Designing a minibinder against a Nitrosomonas DUF4224 protein

The site on this DUF4224 domain-containing protein from Nitrosomonas posed a problem of mixed chemistry. Aliphatic and aromatic side chains lay among a lysine and aspartates, so a binder had to cover greasy surface without stranding charges away from water. The effects on binding were predictions from computed structures, and neither was measured.

Target sequence: MSIFLTKEELFEMTERQIPSKQIEWLINRGYKYDVTAGGKVLVLRDYVKMRFGMPVDDKQFNKTEPDFSSL

Starting binder: SSEELSQELQFMLDTFQDHMNEMEDEIENKGKPDDNKMKFLKKIRDELLKNLSPEQKEKYKDKFDHFDEVEEKYKAAKARLEKAQ

Predicted starting complex, target first:
Amino acid sequence: MSIFLTKEELFEMTERQIPSKQIEWLINRGYKYDVTAGGKVLVLRDYVKMRFGMPVDDKQFNKTEPDFSSL
Amino acid sequence: SSEELSQELQFMLDTFQDHMNEMEDEIENKGKPDDNKMKFLKKIRDELLKNLSPEQKEKYKDKFDHFDEVEEKYKAAKARLEKAQ
């Protein structure tokens, strides 16, 4: 699975279908993004999660396993 | 060494560096290690290591060394906050 938002996820986030409108939306809200030579809009999924205050880790919540830093 | 990075990898490297700088600043100036940002940095590091060639890993070794330093600062800051409870 790609770590970049899909076209569907970009539409759900921006409610825009056209890449130039998606980019305008991203700029206006200060999102970090890039665009490939082929016109693909790049936004990292976990970066968006951080901006929303959502946990980056998978489907998780407080885990009972050993401290992450020890692994 | 190969300088041809995909645009995706270039963007990931830039994002990695930016968030390492932000996290260091937040730890040093606010004393507040951000768990979510650390998880994000680890995920980006792992994806970069999966996709970079051996030559590219060597070329960008300083960024991975920087991540190791940020992780140590994070661990120290977390330990300090937990003992202060």

The 85-residue starting binder was the first working design, meaning the best so far, on which each variant was built. Its helix 1 lay across target F4, K32, L42 and L44, while helix 2 reached target D46, Y47, M50 and V56. Residues below are the binder's unless marked as the target's.

1. F11L+D18L+K43L put leucines in place of F11, which touched target F4, K32, Y33, D34, L42 and L44, and of D18 and K43, which formed salt bridges with target K32 and D46. The variant was predicted to bind far worse and had no reliable pose. Losing the ring and both bridges probably removed too much.

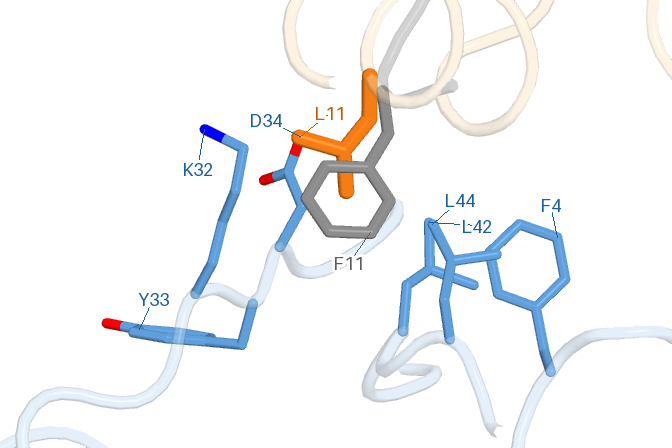
F11L among target F4, K32, Y33, D34, L42 and L44, with the old side chain gray, the new orange and target residues blue. These views use one predicted model apiece and draw its polar contacts as dashes; some don't hold up in repeat predictions, and the text doesn't count them.

2. F11R+T15Y+K43W again replaced F11 and K43, and enlarged T15, which lay against target K32 and L44. The modelled interface deteriorated sharply, leaving no credible placement. A charge among hydrophobic side chains and crowding by the new rings were both plausible causes.

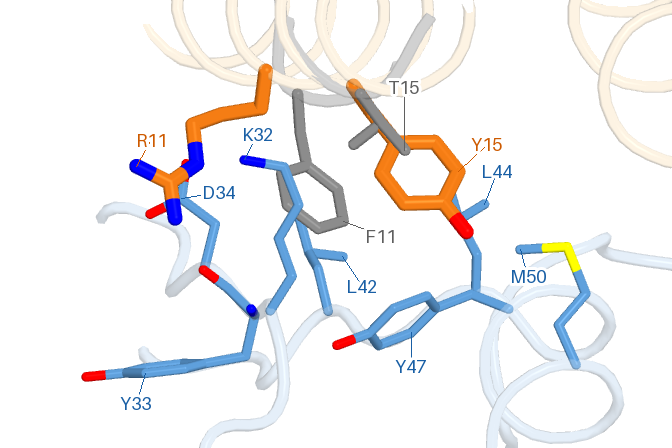
F11R+T15Y near target K32, L42, L44 and Y47.

3. Q7P+T15F+N36E changed T15 and two amides that hydrogen-bonded to target backbone, Q7 at target A37 and N36 at target M54 and V56. Predicted binding was far worse, and the pose uncertain. Proline may have disturbed helix 1, though its effect was not isolated.

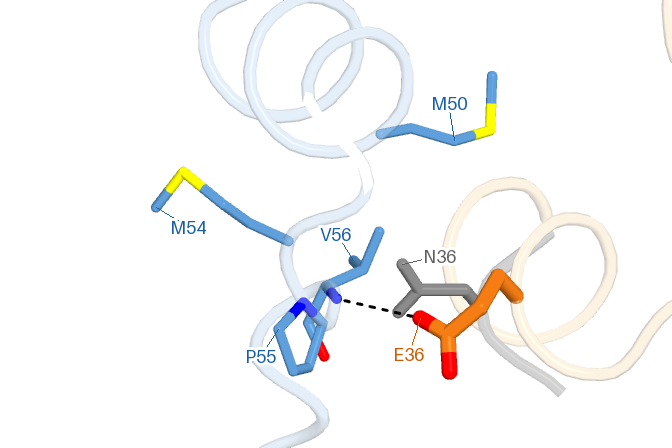
N36E beside target M50, M54, P55 and V56.

4. T15V+N36D+K43Q altered side chains facing target L44, V56 and D46, respectively. It was predicted to destabilize the complex. V15 kept the threonine's contacts, but D36 lost the backbone hydrogen bonds and Q43 traded the salt bridge for a hydrogen bond. Those polar losses were the likely cost.

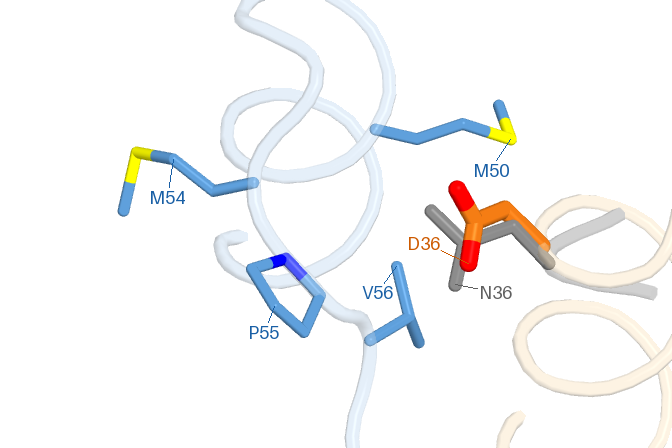
N36D with target M50, M54, P55 and V56.

5. N36P+K43E+E69K removed the amide bonded to target M54 and V56, and reversed two charges, one paired with target D46 and one on helix 3 without steady contact. The complex was predicted to be greatly destabilized, with no dependable pose. Repulsion between E43 and target D46 may have contributed.

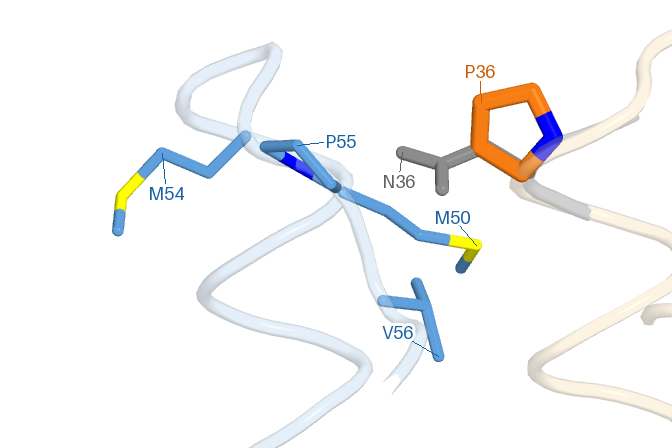
N36P near target M50, M54, P55 and V56.

6. F11I+K42Q+E47D replaced the broadly packed F11, changed K42, which had no regular partner, and shortened E47, which touched target I3. This variant was predicted to bind far worse, and its position was unresolved. Branched isoleucine probably could not cover the surface that the flat ring had.

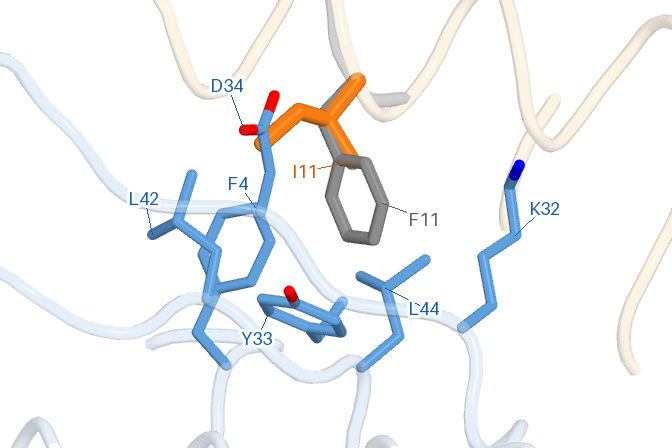
F11I amid target F4, Y33, L42 and L44.

7. E8M+D18Y+E47M removed acids that met target F4 and L42, target K32, and target I3, respectively. The modelled interface deteriorated. The binder shifted, bringing M8, L9 and M47 onto target F68, while Y18 touched target K32 without a salt bridge. The added packing apparently did not repay what was lost.

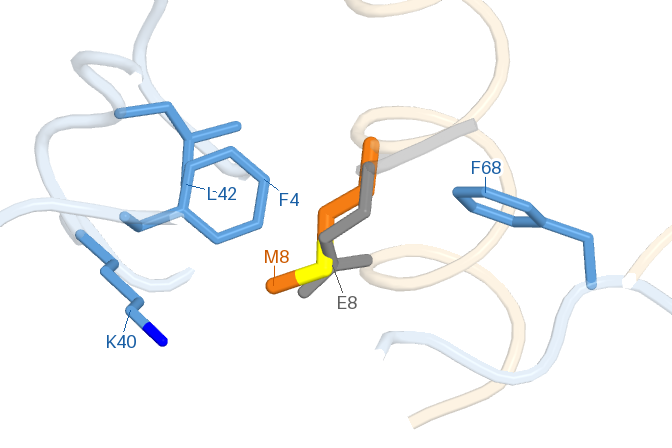
E8M with target F4, K40, L42 and F68.

8. N36F+K39E+K43Q changed two neighbours of target V56 and the partner of target D46. Predicted binding fell steeply, and no convincing arrangement emerged. Stripping positive charge from helix 2 may have suited the nearby target aspartates poorly.

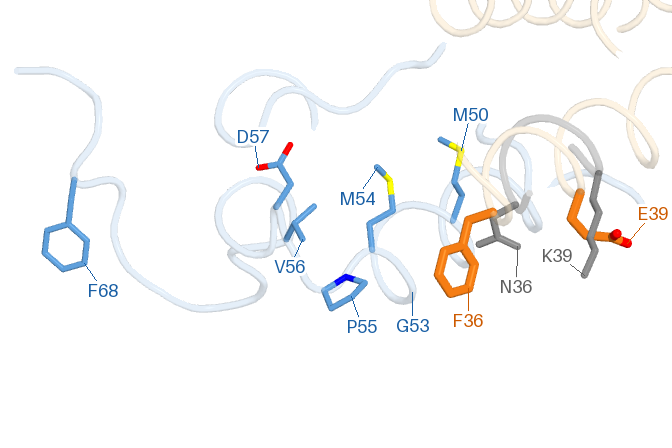
N36F+K39E beside target M54, P55, V56 and D57.

9. N36I+F40Y+E47Q added a hydroxyl to F40, which rested on target L44, D46, Y47, M50 and V56, and altered residues touching target V56 and I3. It was predicted to destabilize the complex severely. With no trustworthy pose, the cost of burying that hydroxyl remained only a possible explanation.

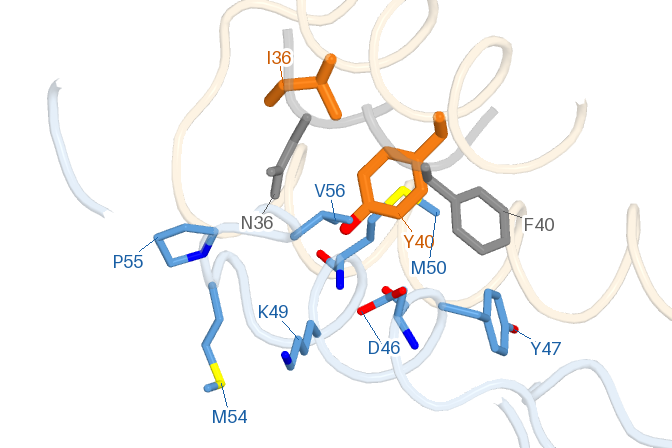
F40Y+N36I near target D46, Y47, M50 and V56.

10. N36E+K37L+K43L replaced residues contacting target V56, M50 and D46, respectively. The variant was predicted to bind worse. E36 now hydrogen-bonded to target Y47 and paired with target R51, L37 met target K32, and L43 lay against target D46 and Y47. These new partners seemingly did not make up for the old interactions.

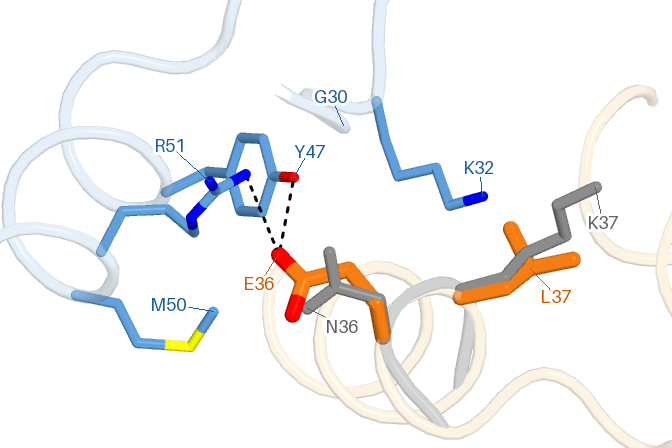
N36E+K37L with target K32, Y47, M50 and R51.

11. N36H+K37A+K75N swapped the amide beside target V56, trimmed the lysine lying on target M50, and changed K75, which lacked steady contact. The modelled interface deteriorated badly. No pose was secure enough to show why.

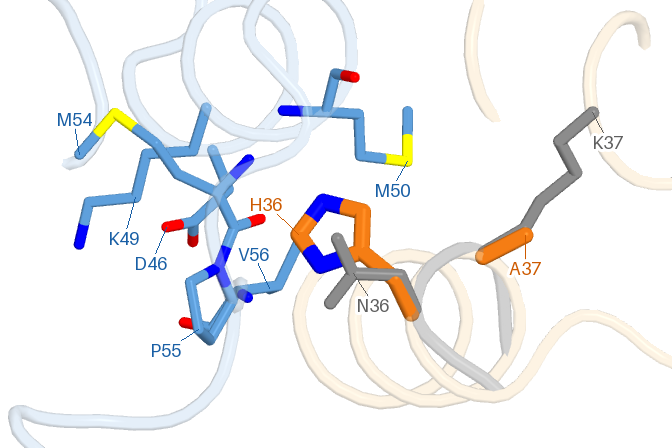
N36H+K37A near target M50, M54 and V56.

12. F11L+M12A+K42I shrank both F11 and M12, which covered target I3 and F4, and changed the noncontacting K42. Binding was predicted to be far worse, with no well-defined complex. Thinning the hydrophobic face of helix 1 was the likely cause.

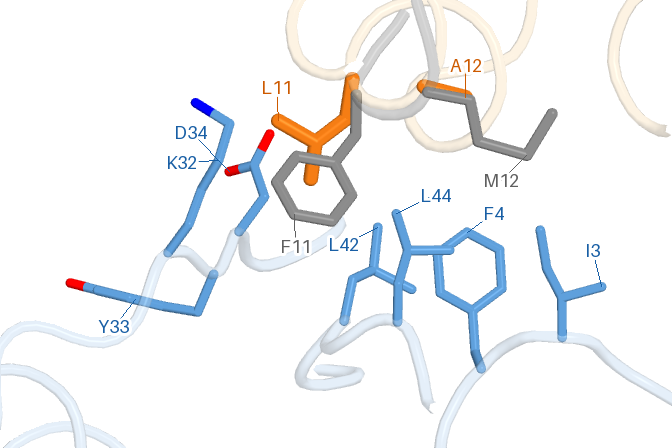
F11L+M12A among target I3, F4, L42 and L44.

13. M12L+K42R+K43Y put a branched side chain by target I3 and F4, kept the charge at 42, and replaced the lysine paired with target D46. These mutations were predicted to destabilize the complex greatly, and the binder found no clear seat. The missing salt bridge was one suspect, inseparable from the other changes.

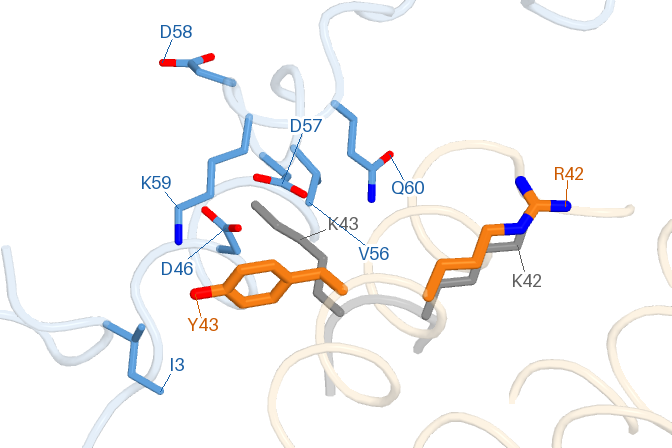
K43Y+K42R with target I3, D46, D57 and D58.

14. Q7S+N36Y+K39N shortened Q7, bonded to the backbone of target A37, and replaced two residues on target V56. Predicted binding was much worse. S7 still touched target T36 but lost the hydrogen bond, and N39 had no lasting contact. A new bond from Y36 to the backbone of target G53 apparently did not compensate.

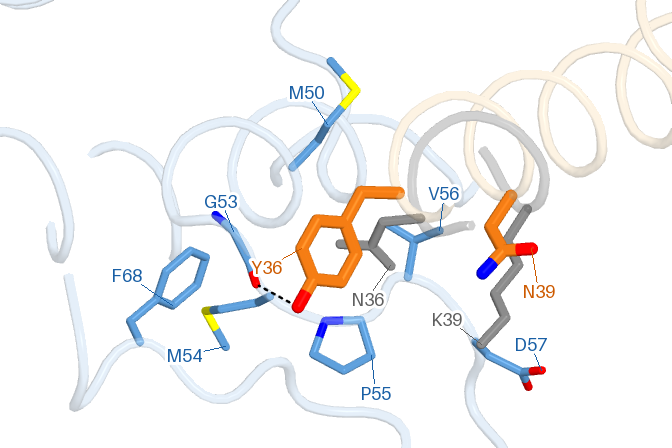
N36Y+K39N beside target G53, M54 and V56.

15. T15V+H19V+I27L changed three helix 1 residues: T15 on target K32 and L44, H19 on target Y47, and I27, with no steady partner. The modelled interface improved, and this became the working design. V15 kept its neighbours, V19 reached target M50 as well as Y47, E22 gained a salt bridge to target K32, and Q7 bonded to the backbone of target V35. The valines probably suited this largely nonpolar patch, although no mutation was tested alone.

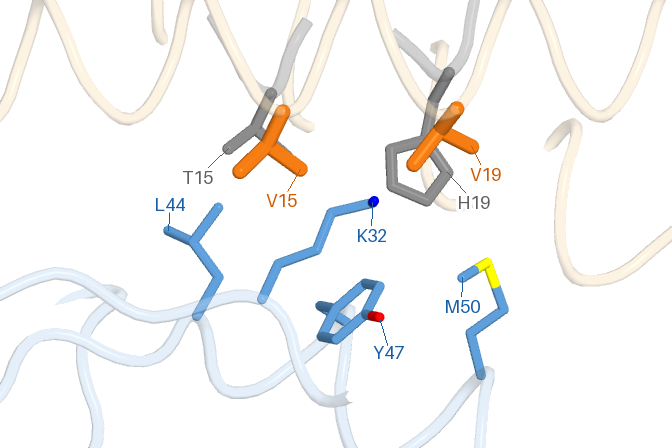
T15V+H19V with target K32, L44, Y47 and M50.

16. E26M+D34P+N36P changed two noncontacting residues, in helix 1 and the following loop, along with N36, still bonded to the backbone of target M54 and V56. The set was predicted to stabilize the complex and was carried forward. P36 settled on target M50 and M12 reached target L44, while Q7 lost its bond to target A37 and K39 left target V56 and D58. The prolines may have stiffened the entry to helix 2. N36P had also been in variant 5, so its companions or background evidently mattered.

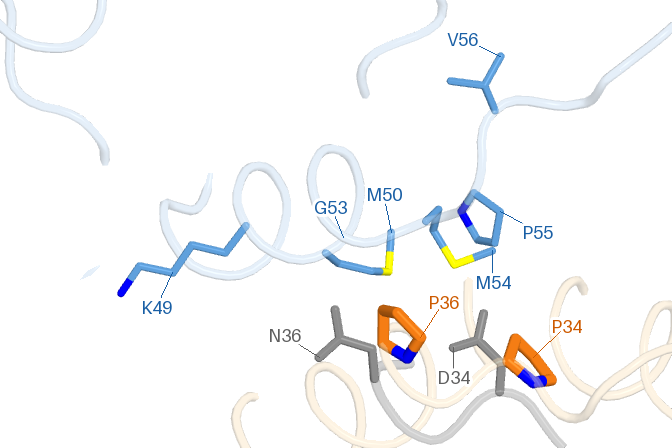
N36P+D34P near target M50, G53, M54 and V56.

17. E8H+F11S+D18P replaced two residues lying over target F4 and L42, and the aspartate paired with target K32. The variant was predicted to bind far worse than the new working design and could not be placed reliably. Serine probably left a cavity, and proline may have bent helix 1.

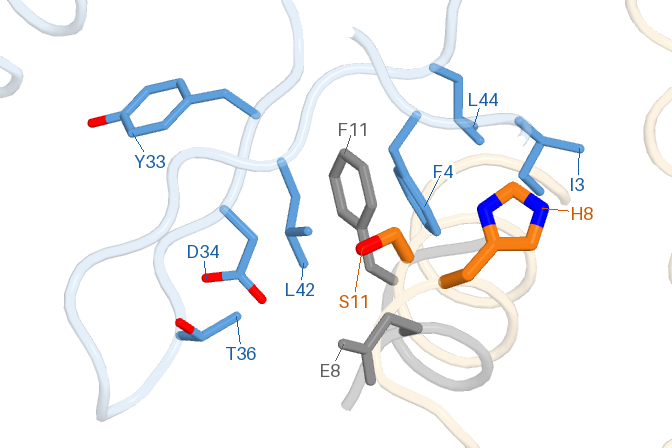
F11S+E8H among target F4, Y33, L42 and L44.

18. G31E+P34D+K37M changed two loop residues without steady contacts, restoring the original D34, and replaced the lysine on target M50. The modelled interface deteriorated. M37 still touched target M50 and Q7 regained its bond to target A37, so the contacts did not explain the decline. A less favorable loop conformation was one possibility.

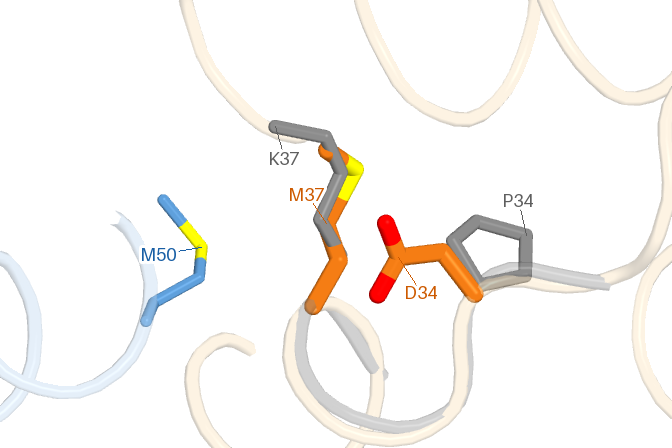
K37M+P34D with target M50.

19. K37P+F40L+I44M altered K37 on target M50, F40 on target D46, Y47 and M50, and I44, which only grazed target L44. It was predicted to destabilize the complex severely, leaving the pose undefined. Loss of the ring, or a proline further into helix 2, could have been responsible.

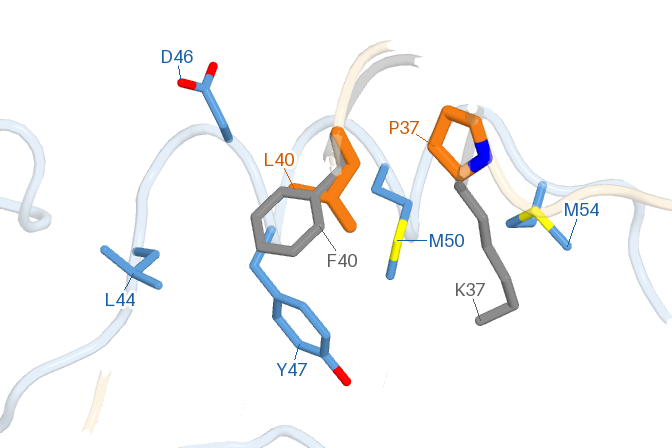
F40L+K37P near target L44, D46, Y47 and M50.

The best design overall was variant 16, which carried T15V+H19V+E26M+I27L+D34P+N36P. It was predicted to bind far better than the starting binder, with a confidently modelled interface.

Final binder: SSEELSQELQFMLDVFQDVMNEMEDMLENKGKPPDPKMKFLKKIRDELLKNLSPEQKEKYKDKFDHFDEVEEKYKAAKARLEKAQ

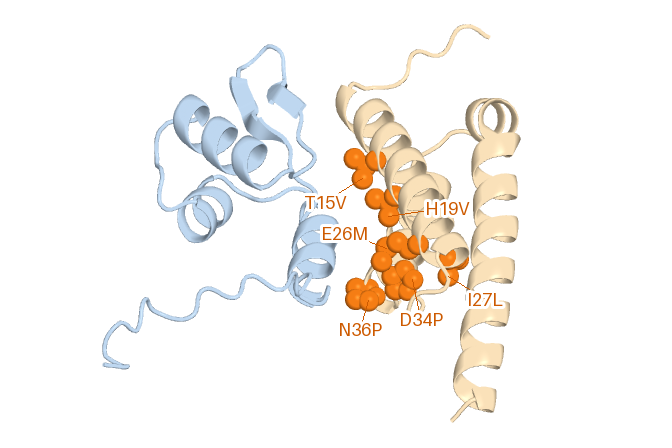
The final complex, with the target pale blue, the binder pale orange and side chains that differ from the start as orange spheres.

The predictions favored a binder built around two phenylalanines, F11 over target F4, Y33, L42 and L44, and F40 against target Y47 and M50. Around them they favored nonpolar side chains: methionine at 12, compact valines at 15 and 19, and proline at 36, together with a loop proline at 34. Polar residues completed the modelled interface, with Q7 hydrogen-bonding to target D34 and V35, acids at 18 and 22 pairing with target K32, and K43 pairing with target D46.

Every variant that replaced F11, F40, D18 or K43 was predicted to bind worse, as were those with proline at 7, 18 or 37. Because mutations always came in groups, these were patterns rather than isolated effects. On balance, the predictions favored keeping both rings and the charge pairs, and extending the hydrophobic face with small side chains rather than bulky ones.